Editing a minibinder against a FAS1 domain-containing protein

The target was a FAS1 domain-containing protein from Agaricales, possibly a single domain of it.

Target sequence: MPSLADLLTIESSASVFYSYARELSLSEVFSQEREGQGLTLLVPTNKAVMALARKPHQGPSPANTDSDVTISEEEFERNSKDNVRRWVEAHIIPKSLLTFSKHATYDTLLEGKSISFISDLEGDEASEDWKKVAIEERINILSMRKASNGVMYLIDGTIDPESGST

Starting binder sequence: DEEEELLQKFLRIFIRFPEEGDYDIEAIFDMFMKEVRSSDDFEYALELAEDMLEIFEYFFRRHRRRHHRRRR

Modelled complex:
Amino acid sequence: MPSLADLLTIESSASVFYSYARELSLSEVFSQEREGQGLTLLVPTNKAVMALARKPHQGPSPANTDSDVTISEEEFERNSKDNVRRWVEAHIIPKSLLTFSKHATYDTLLEGKSISFISDLEGDEASEDWKKVAIEERINILSMRKASNGVMYLIDGTIDPESGST
Amino acid sequence: DEEEELLQKFLRIFIRFPEEGDYDIEAIFDMFMKEVRSSDDFEYALELAEDMLEIFEYFFRRHRRRHHRRRR
Repeated sequence: MPSLADLLTIESSASVFYSYARELSLSEVFSQEREGQGLTLLVPTNKAVMALARKPHQGPSPANTDSDVTISEEEFERNSKDNVRRWVEAHIIPKSLLTFSKHATYDTLLEGKSISFISDLEGDEASEDWKKVAIEERINILSMRKASNGVMYLIDGTIDPESGST
Repeated sequence: DEEEELLQKFLRIFIRFPEEGDYDIEAIFDMFMKEVRSSDDFEYALELAEDMLEIFEYFFRRHRRRHHRRRR
């Protein structure tokens, strides 16, 4: 059974996400075997990433250009890398198998960011069926691939690392 | 569809320039603009090219710094 790293390499629709994720040392977890603590990756398609008005490395807002008054190139690079880290972490749930209910919420690797999953289920029903799940009320799951160390969902939108703070 | 094909053309340009290779920004820009000029939907193609160049510049800056350190 391929690892999450192998699946990311094979999936052509994940190439932009994986390019960003490889910039981070955390990407080593995609190859790690972890009993009882696999990962779920919510991988946006290339089209979904390109639809962002602000790309992952740019961060939340450019309106504060005054904050860039006099920063070293090292600080600028550190800020860009931190923006990418937060974005990638927001797409990773440290749990290999999700169960969906009428409304389920799972924490991401990003501190303070949780992702909501809405399903067309009744009462206390729970299912692993991803096909009618809406992520953050607006994102659909396009496909699912199981890996040796988790699950990869290809999604048609992006997770906003900043949305959970408001 | 034509939008997906255009995206794949730009991604192929993006992937072809390895992190450790020499970069010619002007040549990459010319390659993107060639695809824009040949596109049936010029406005969409131009916007996509600008997005790809923004992403490429980010990775190019990081790649350039690594090559400077390795040479020293």

All structures and outcomes here are computational: a prediction, not an assay, decided each one.

The first step was Y58T+R64N, and its predicted consequence for complex formation was a loss. In the starting design, Y58 on the binder's third helix lay against target Y20, H57, S80 and V84, while binder R64 formed a salt bridge with target E73. Threonine cannot fill the space of an aromatic ring, and asparagine has no charge to offer a glutamate. Either could have mattered, but the variant could not be placed reliably on the target. The starting sequence remained the working design.

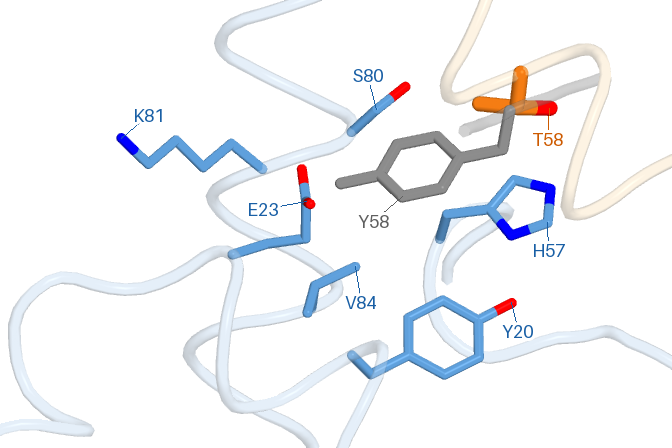
Y58T, with the variant laid onto the earlier pose, showing the old side chain in gray, the new one in orange and target Y20, E23, H57, S80, K81 and V84 in blue. Here and below, any dashes link polar atoms that lie close in one sampled model; a bond that most other predictions lack is treated as absent in the text.

In terms of predicted binding, F59L+R62E was an improvement over the working design. On the third helix, L59 kept the phenylalanine's contacts with target S19 and Y20 but no longer reached target E23. Binder R62 had paired with target E23 and E77 while sitting close to the like charge of target K81; E62 instead rested against E23 and K81. Binder R66 also gained a hydrogen bond to the backbone of target R22, while binder R65 let go of target E73. Relief of charge repulsion may have helped, though the edits were not separated. Both were carried forward.

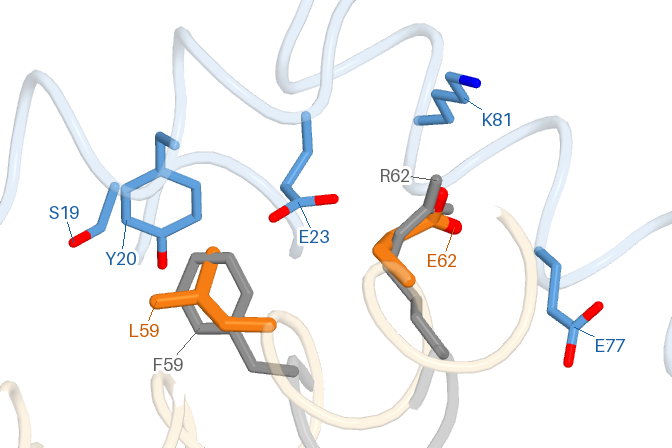
F59L+R62E beside target S19, Y20, E23, E77 and K81.

The computed outcome of L11Y+R65F was a loss of binding. L11 on the binder's first helix had touched target N46, and binder R65 had formed a salt bridge with target E77. Neither aromatic replacement found a lasting partner, and the binder shifted, bringing its I28 and M31 onto the target. Extra bulk at position 11 or the missing charge at 65 could have been responsible. The pair was dropped.

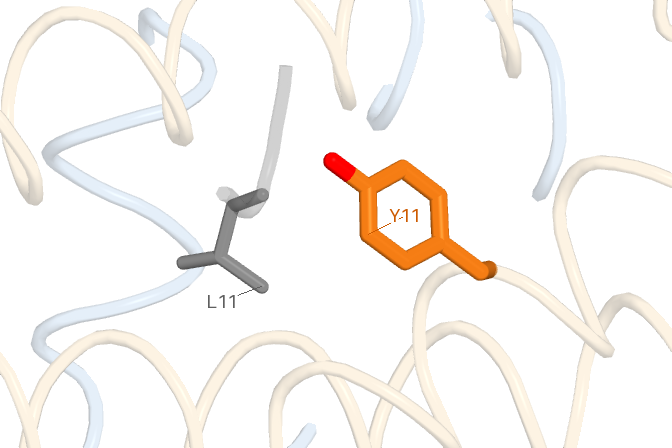
L11Y, with the old binder laid onto the new pose and no target residue near enough to draw.

With M52R+L59E, the binder was predicted to grip the target far worse, and neither edit was kept. Both positions lie on the third helix, where M52 had met target M50 and L59 had covered target S19 and Y20. No dependable bound arrangement emerged for the variant. Charged groups are costly to remove from water, so placing two at sites of nonpolar packing probably worked against the interface.

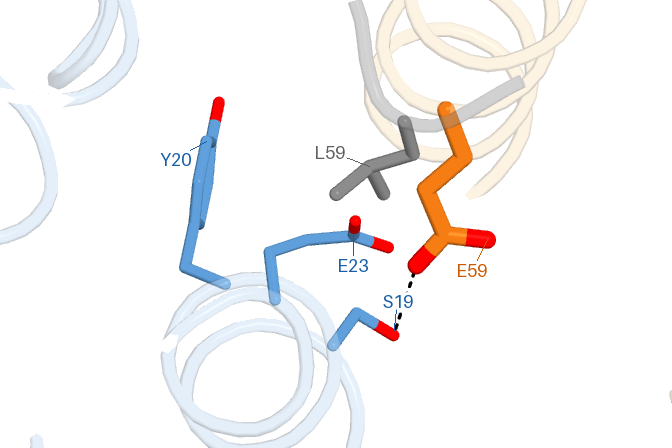
L59E beside target S19, Y20 and E23.

Computationally, the binder carrying F14Q+R65K bound unfavorably compared with the working design. F14 on the first helix had leaned on target S19, whereas Q14 made no consistent contact. K65 preserved the salt bridge to target E77. The binder moved, and its L7, L11 and I15 lost their contacts with target K47, N46 and S15. This suggests that the ring helped seat the first helix, although the lysine may also have contributed. Both edits were discarded.

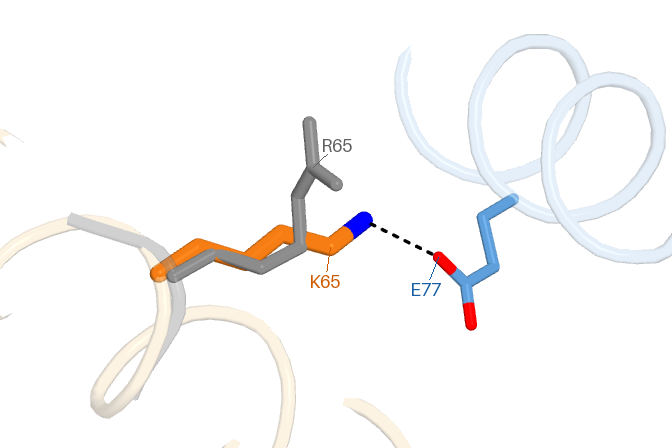
R65K beside target E77.

E47D+E54D weakened predicted binding and was set aside. Each edit shortened an acidic side chain on the third helix by one carbon. Binder position 47 had no stable target contact before or after. D54 kept the hydrogen bonds to target H57 and Q58 but lost the glutamate's packing against them. The binder also settled differently, giving up first-helix contacts, so preserving charge did not guarantee preserving the interface.

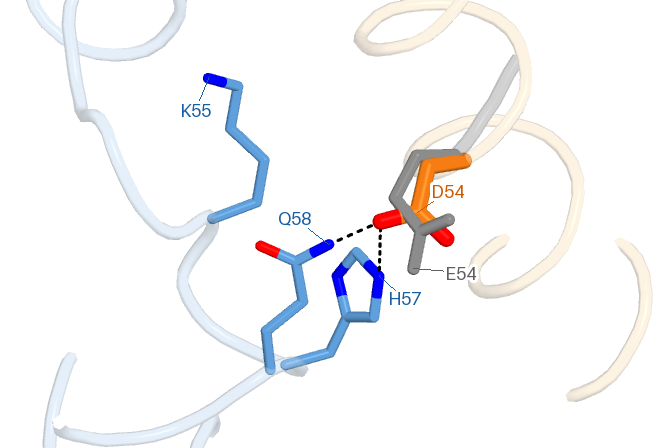
E54D beside target K55, H57 and Q58.

For P18V, the predicted consequence for complex formation was a large gain. P18, on the binder's first helix, had no regular partner on the target, and V18 only grazed target S19 and R22. Meanwhile, binder F14 lost its packing on target S19, and binder R66 its packing on target E23. These contacts hardly explain so large an effect. Proline restricts the backbone and lacks an amide hydrogen, so a compact replacement may have let this part of the helix sit more comfortably. V18 joined the working design.

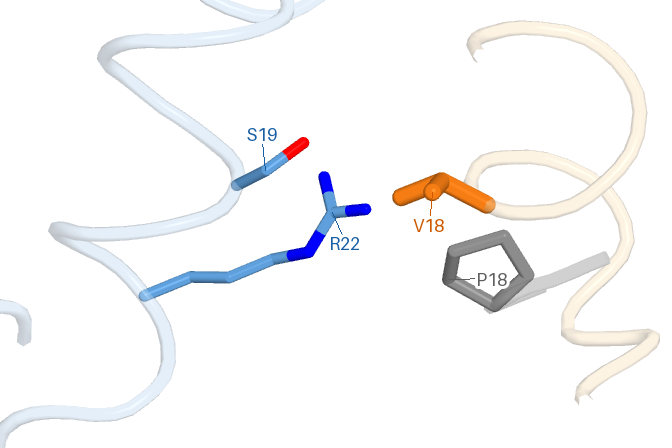
P18V beside target S19 and R22.

In terms of modelled binding, V18F was a setback from the working design. The ring made fuller contact with target S19 and R22 than valine had, and binder F14 regained target S19. More contact was therefore no guide to the outcome. Together with the proline result, this suggests a site suited to a modest nonpolar side chain, and valine stayed.

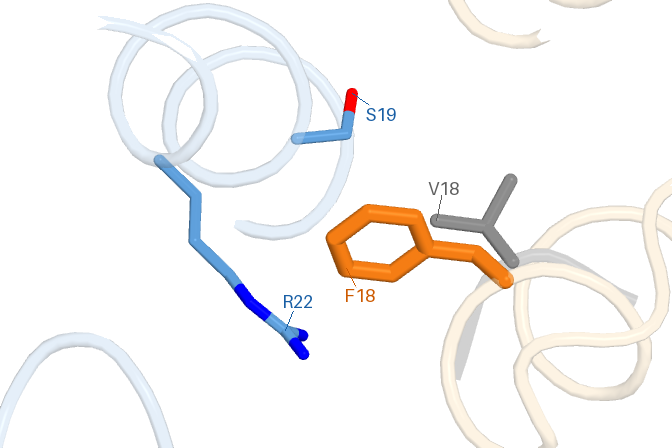
V18F beside target S19 and R22.

The outcome of H68R was no real change in predicted binding. This position lies in a loop near the binder's C-terminus, and neither histidine nor arginine engaged the target there in any lasting way. An added charge with no partner would be expected to matter little. The working design kept H68.

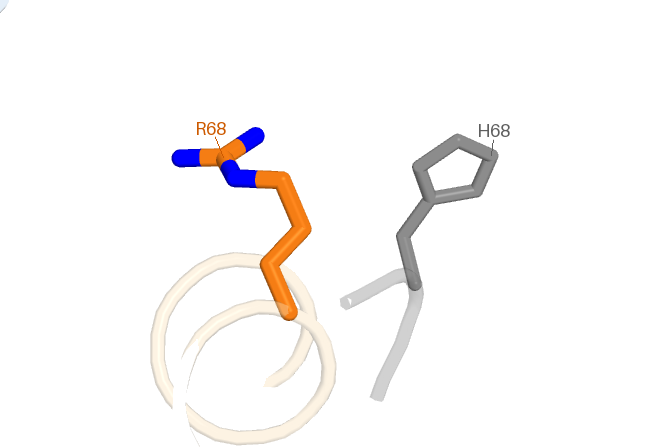
H68R, with the old binder laid onto the new pose and no target residue within drawing range.

With I15T+M31V, the binder's computed grip on the target was far worse. I15 on the first helix had rested on target S15, a contact that the smaller, more polar threonine did not maintain. Position 31, on the binder's second helix, had no settled target contact with either side chain, and binder R66 lost its salt bridge to target E23. The cause could have been lost packing at 15, or an effect within the binder, since valine favors helices less than methionine does. Neither edit was retained.

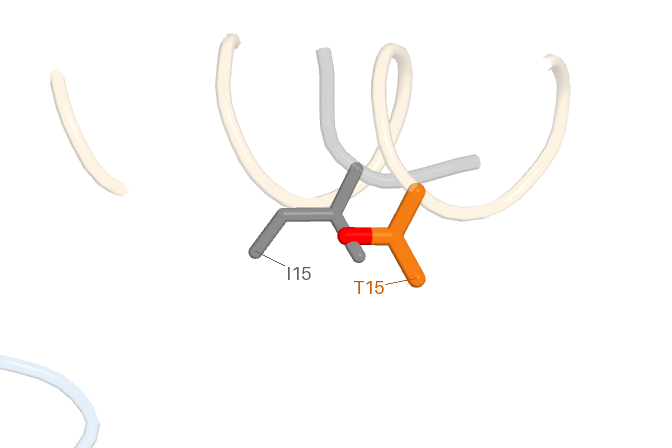
I15T, with the old binder laid onto the new pose and no target residue close enough to show.

Computationally, the binder carrying L59S bound far less favorably than the working design. Leucine had packed against target S19 and Y20, while serine only brushed target S19 and E23. Further along the third helix, binder E54 lost its hydrogen bond to target H57 and its packing on target H57 and Q58. This single edit suggests that L59 helped hold the helix in position beyond its own contacts. Leucine stayed.

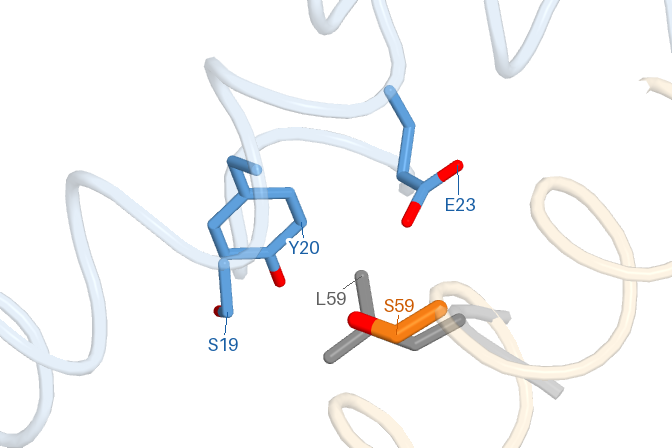
L59S beside target S19, Y20 and E23.

I55E+R66L greatly weakened predicted binding and was rejected. I55 on the third helix had nestled among target Y20, M50 and K55, and binder R66 had held target E23 through a salt bridge and a hydrogen bond to its backbone. The variant had no trustworthy placement. A carboxylate probably fitted poorly between an aromatic ring and a methionine, even with a lysine nearby, but leucine also removed the arginine's polar interactions, so the blame could not be divided.

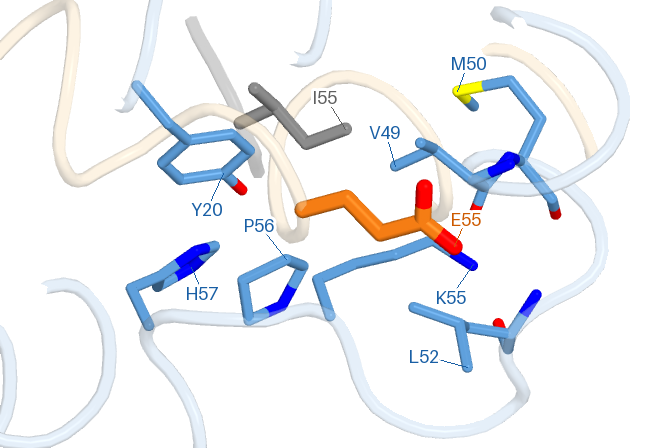
I55E, with the variant laid onto the earlier pose, among target Y20, V49, M50, L52, K55, P56 and H57.

The next step was L59A, and its computed consequence for complex formation was a large loss. Alanine gave up the leucine's packing on target S19 and Y20 and merely skimmed target E23. Binder E54 again lost its hold on target H57. Alanine is nonpolar and favors helices, so its resemblance to serine here points to missing side-chain volume as the shared problem. L59 was retained.

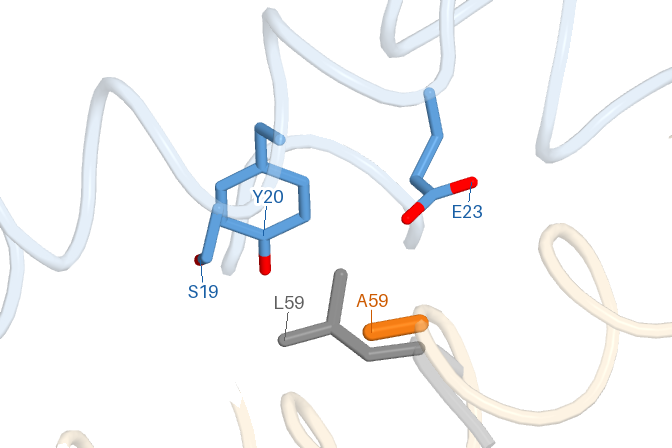
L59A beside target S19, Y20 and E23.

In terms of predicted binding, I55S fell far behind the working design. A small hydroxyl-bearing side chain replaced the branched hydrocarbon that had spanned target Y20, M50 and K55, and the binder's position became uncertain. With binder R66 unchanged and no charge introduced, this step isolated position 55 and suggested a need for hydrophobic bulk there. Isoleucine stayed.

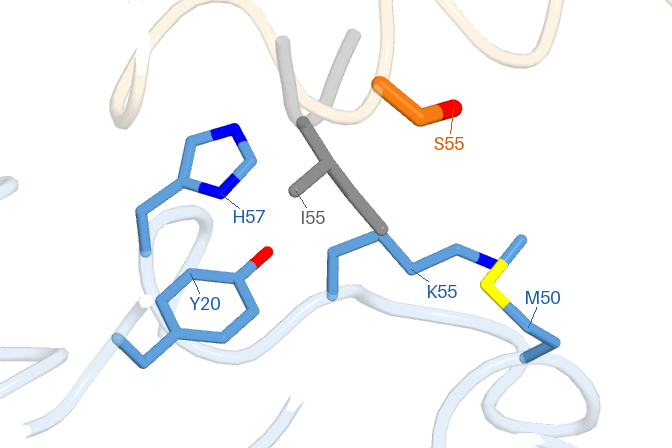
I55S beside target Y20, M50, K55 and H57.

The modelled outcome of E19Q+Y23K was a large loss of binding. E19 on the first helix had lightly touched target S15 and R22, and Y23 in the following binder loop had grazed target E23. Afterward, Q19 had no persistent contact and K23 just reached target T9. The binder shifted, its D22 and D24 pairing with target R22 while its L7, L11 and I15 lost their packing. The new salt bridges apparently did not compensate, and both edits were dropped.

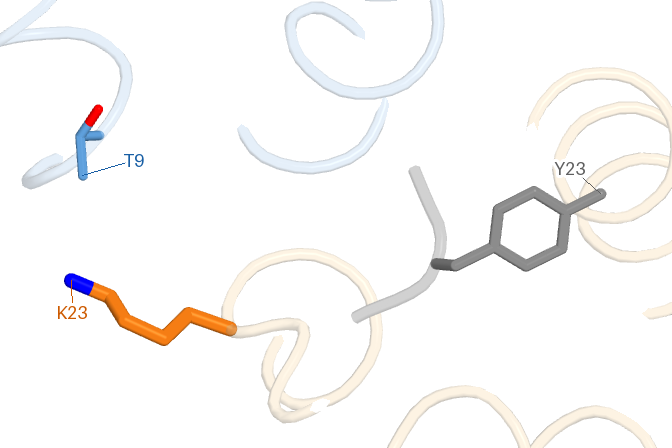
Y23K near target T9, with the old binder laid onto the new pose.

With L11V+E19R, the binder was predicted to grip the target better. On the first helix, V11 kept the contact with target N46, and R19 lightly touched target T9 and R22, where glutamate had brushed S15 and R22. Binder L7 gained packing on target N46, and binder F14 on target S19. The helix may have seated more closely, but neither edit can take the credit alone, and charge pairing does not explain putting an arginine near target R22. Both entered the working design.

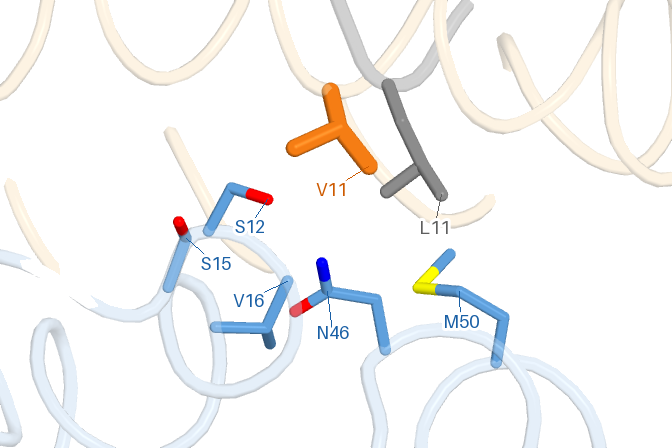
L11V beside target S12, S15, V16, N46 and M50.

Computationally, the binder carrying L6I+M31V compared unfavorably with the working design. Neither position, on the first and second helices respectively, held a target contact before or after. Even so, some contacts were gained elsewhere while binder L7 left target N46, binder I55 left target K55, and binder E54 lost its hydrogen bond to target H57. The effect was presumably indirect, perhaps through altered packing between the binder's helices. The pair was not kept.

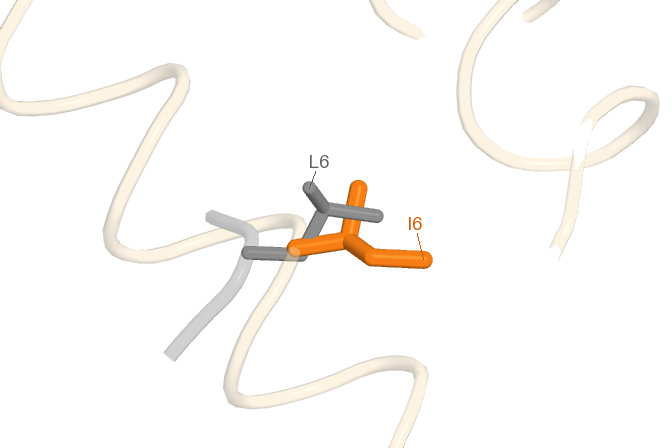
L6I, with no target residue near enough to draw.

L7F+E54D had no appreciable effect on predicted binding. F7 on the first helix kept the leucine's contacts with target N46 and K47 and also reached target M50. On the third helix, D54 retained the hydrogen bonds to target H57 and Q58 but no longer packed against H57. A gain and a loss may have cancelled, or both edits may have mattered little. The working design was unchanged.

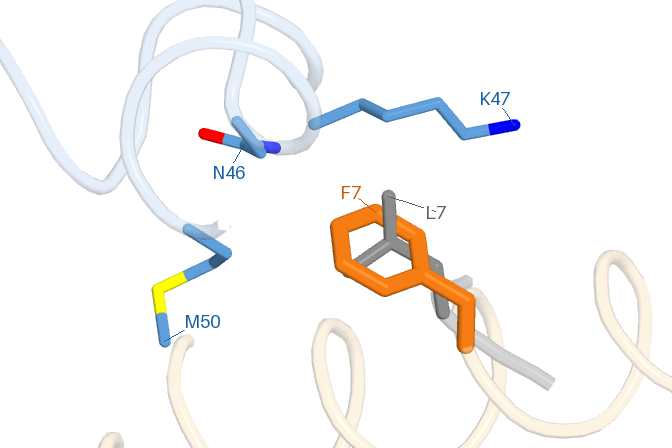
L7F beside target N46, K47 and M50.

For Y23W+I55A, the predicted consequence for complex formation was a large loss. Binder Y23 had only skimmed target E23 from its loop, whereas binder I55 had packed against target Y20, M50 and K55. The variant gave no reliable arrangement from which to read new contacts. Lost bulk at 55 would agree with the serine result, although a contribution from the tryptophan could not be excluded. Neither edit was adopted.

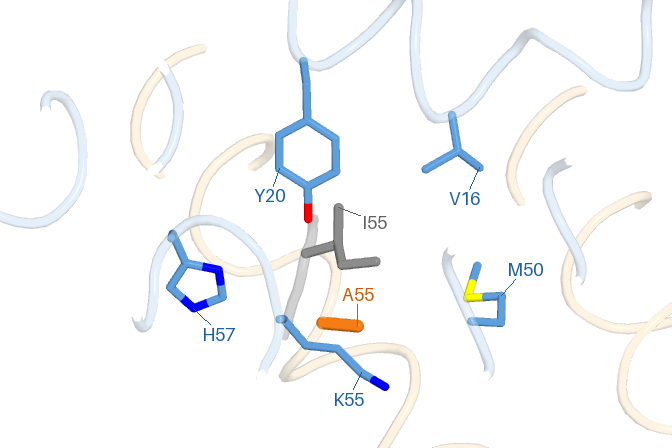
I55A beside target V16, Y20, M50, K55 and H57.

The best design overall carried L11V+P18V+E19R+F59L+R62E. Its interface was modelled with confidence, and it was predicted to bind far better than the starting design.

Final binder sequence: DEEEELLQKFVRIFIRFVREGDYDIEAIFDMFMKEVRSSDDFEYALELAEDMLEIFEYLFREHRRRHHRRRR

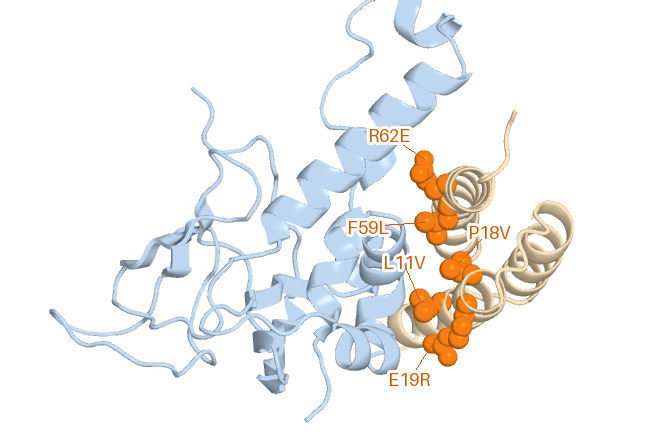
The whole final complex, with the target in pale blue, the binder in pale orange and the side chains that differ from the start as orange spheres.

Against this target, the predictions favored a hydrophobic center on the binder's third helix. The clearest needs were a bulky aliphatic side chain at 55, where isoleucine met target Y20, M50 and K55, and leucine at 59, beside target S19. Every variant with a small or acidic residue at either position fared far worse. Around this center, binder M52 met target M50, and binder Y58 lay against target Y20, H57, S80 and V84, though these two were changed only in paired edits.

At the edges, the favored design matched the target's polar groups: binder D51 with target K55, binder E54 with target H57 and Q58, binder E62 with target K81, and binder R65 and R66 with target E77 and E23. Its first helix supplied a nonpolar strip of L7, V11, F14 and I15 across target N46, K47, S19 and S15. At binder position 18, compact valine was preferred to both proline and phenylalanine, and in the final design its backbone formed a hydrogen bond with target R22. Arginine at 19 was favored only in company with V11. The predictions thus argued against shrinking or charging the hydrophobic center, against combinations that made the first-helix strip polar or displaced it, and against adding bulk merely to gain contact.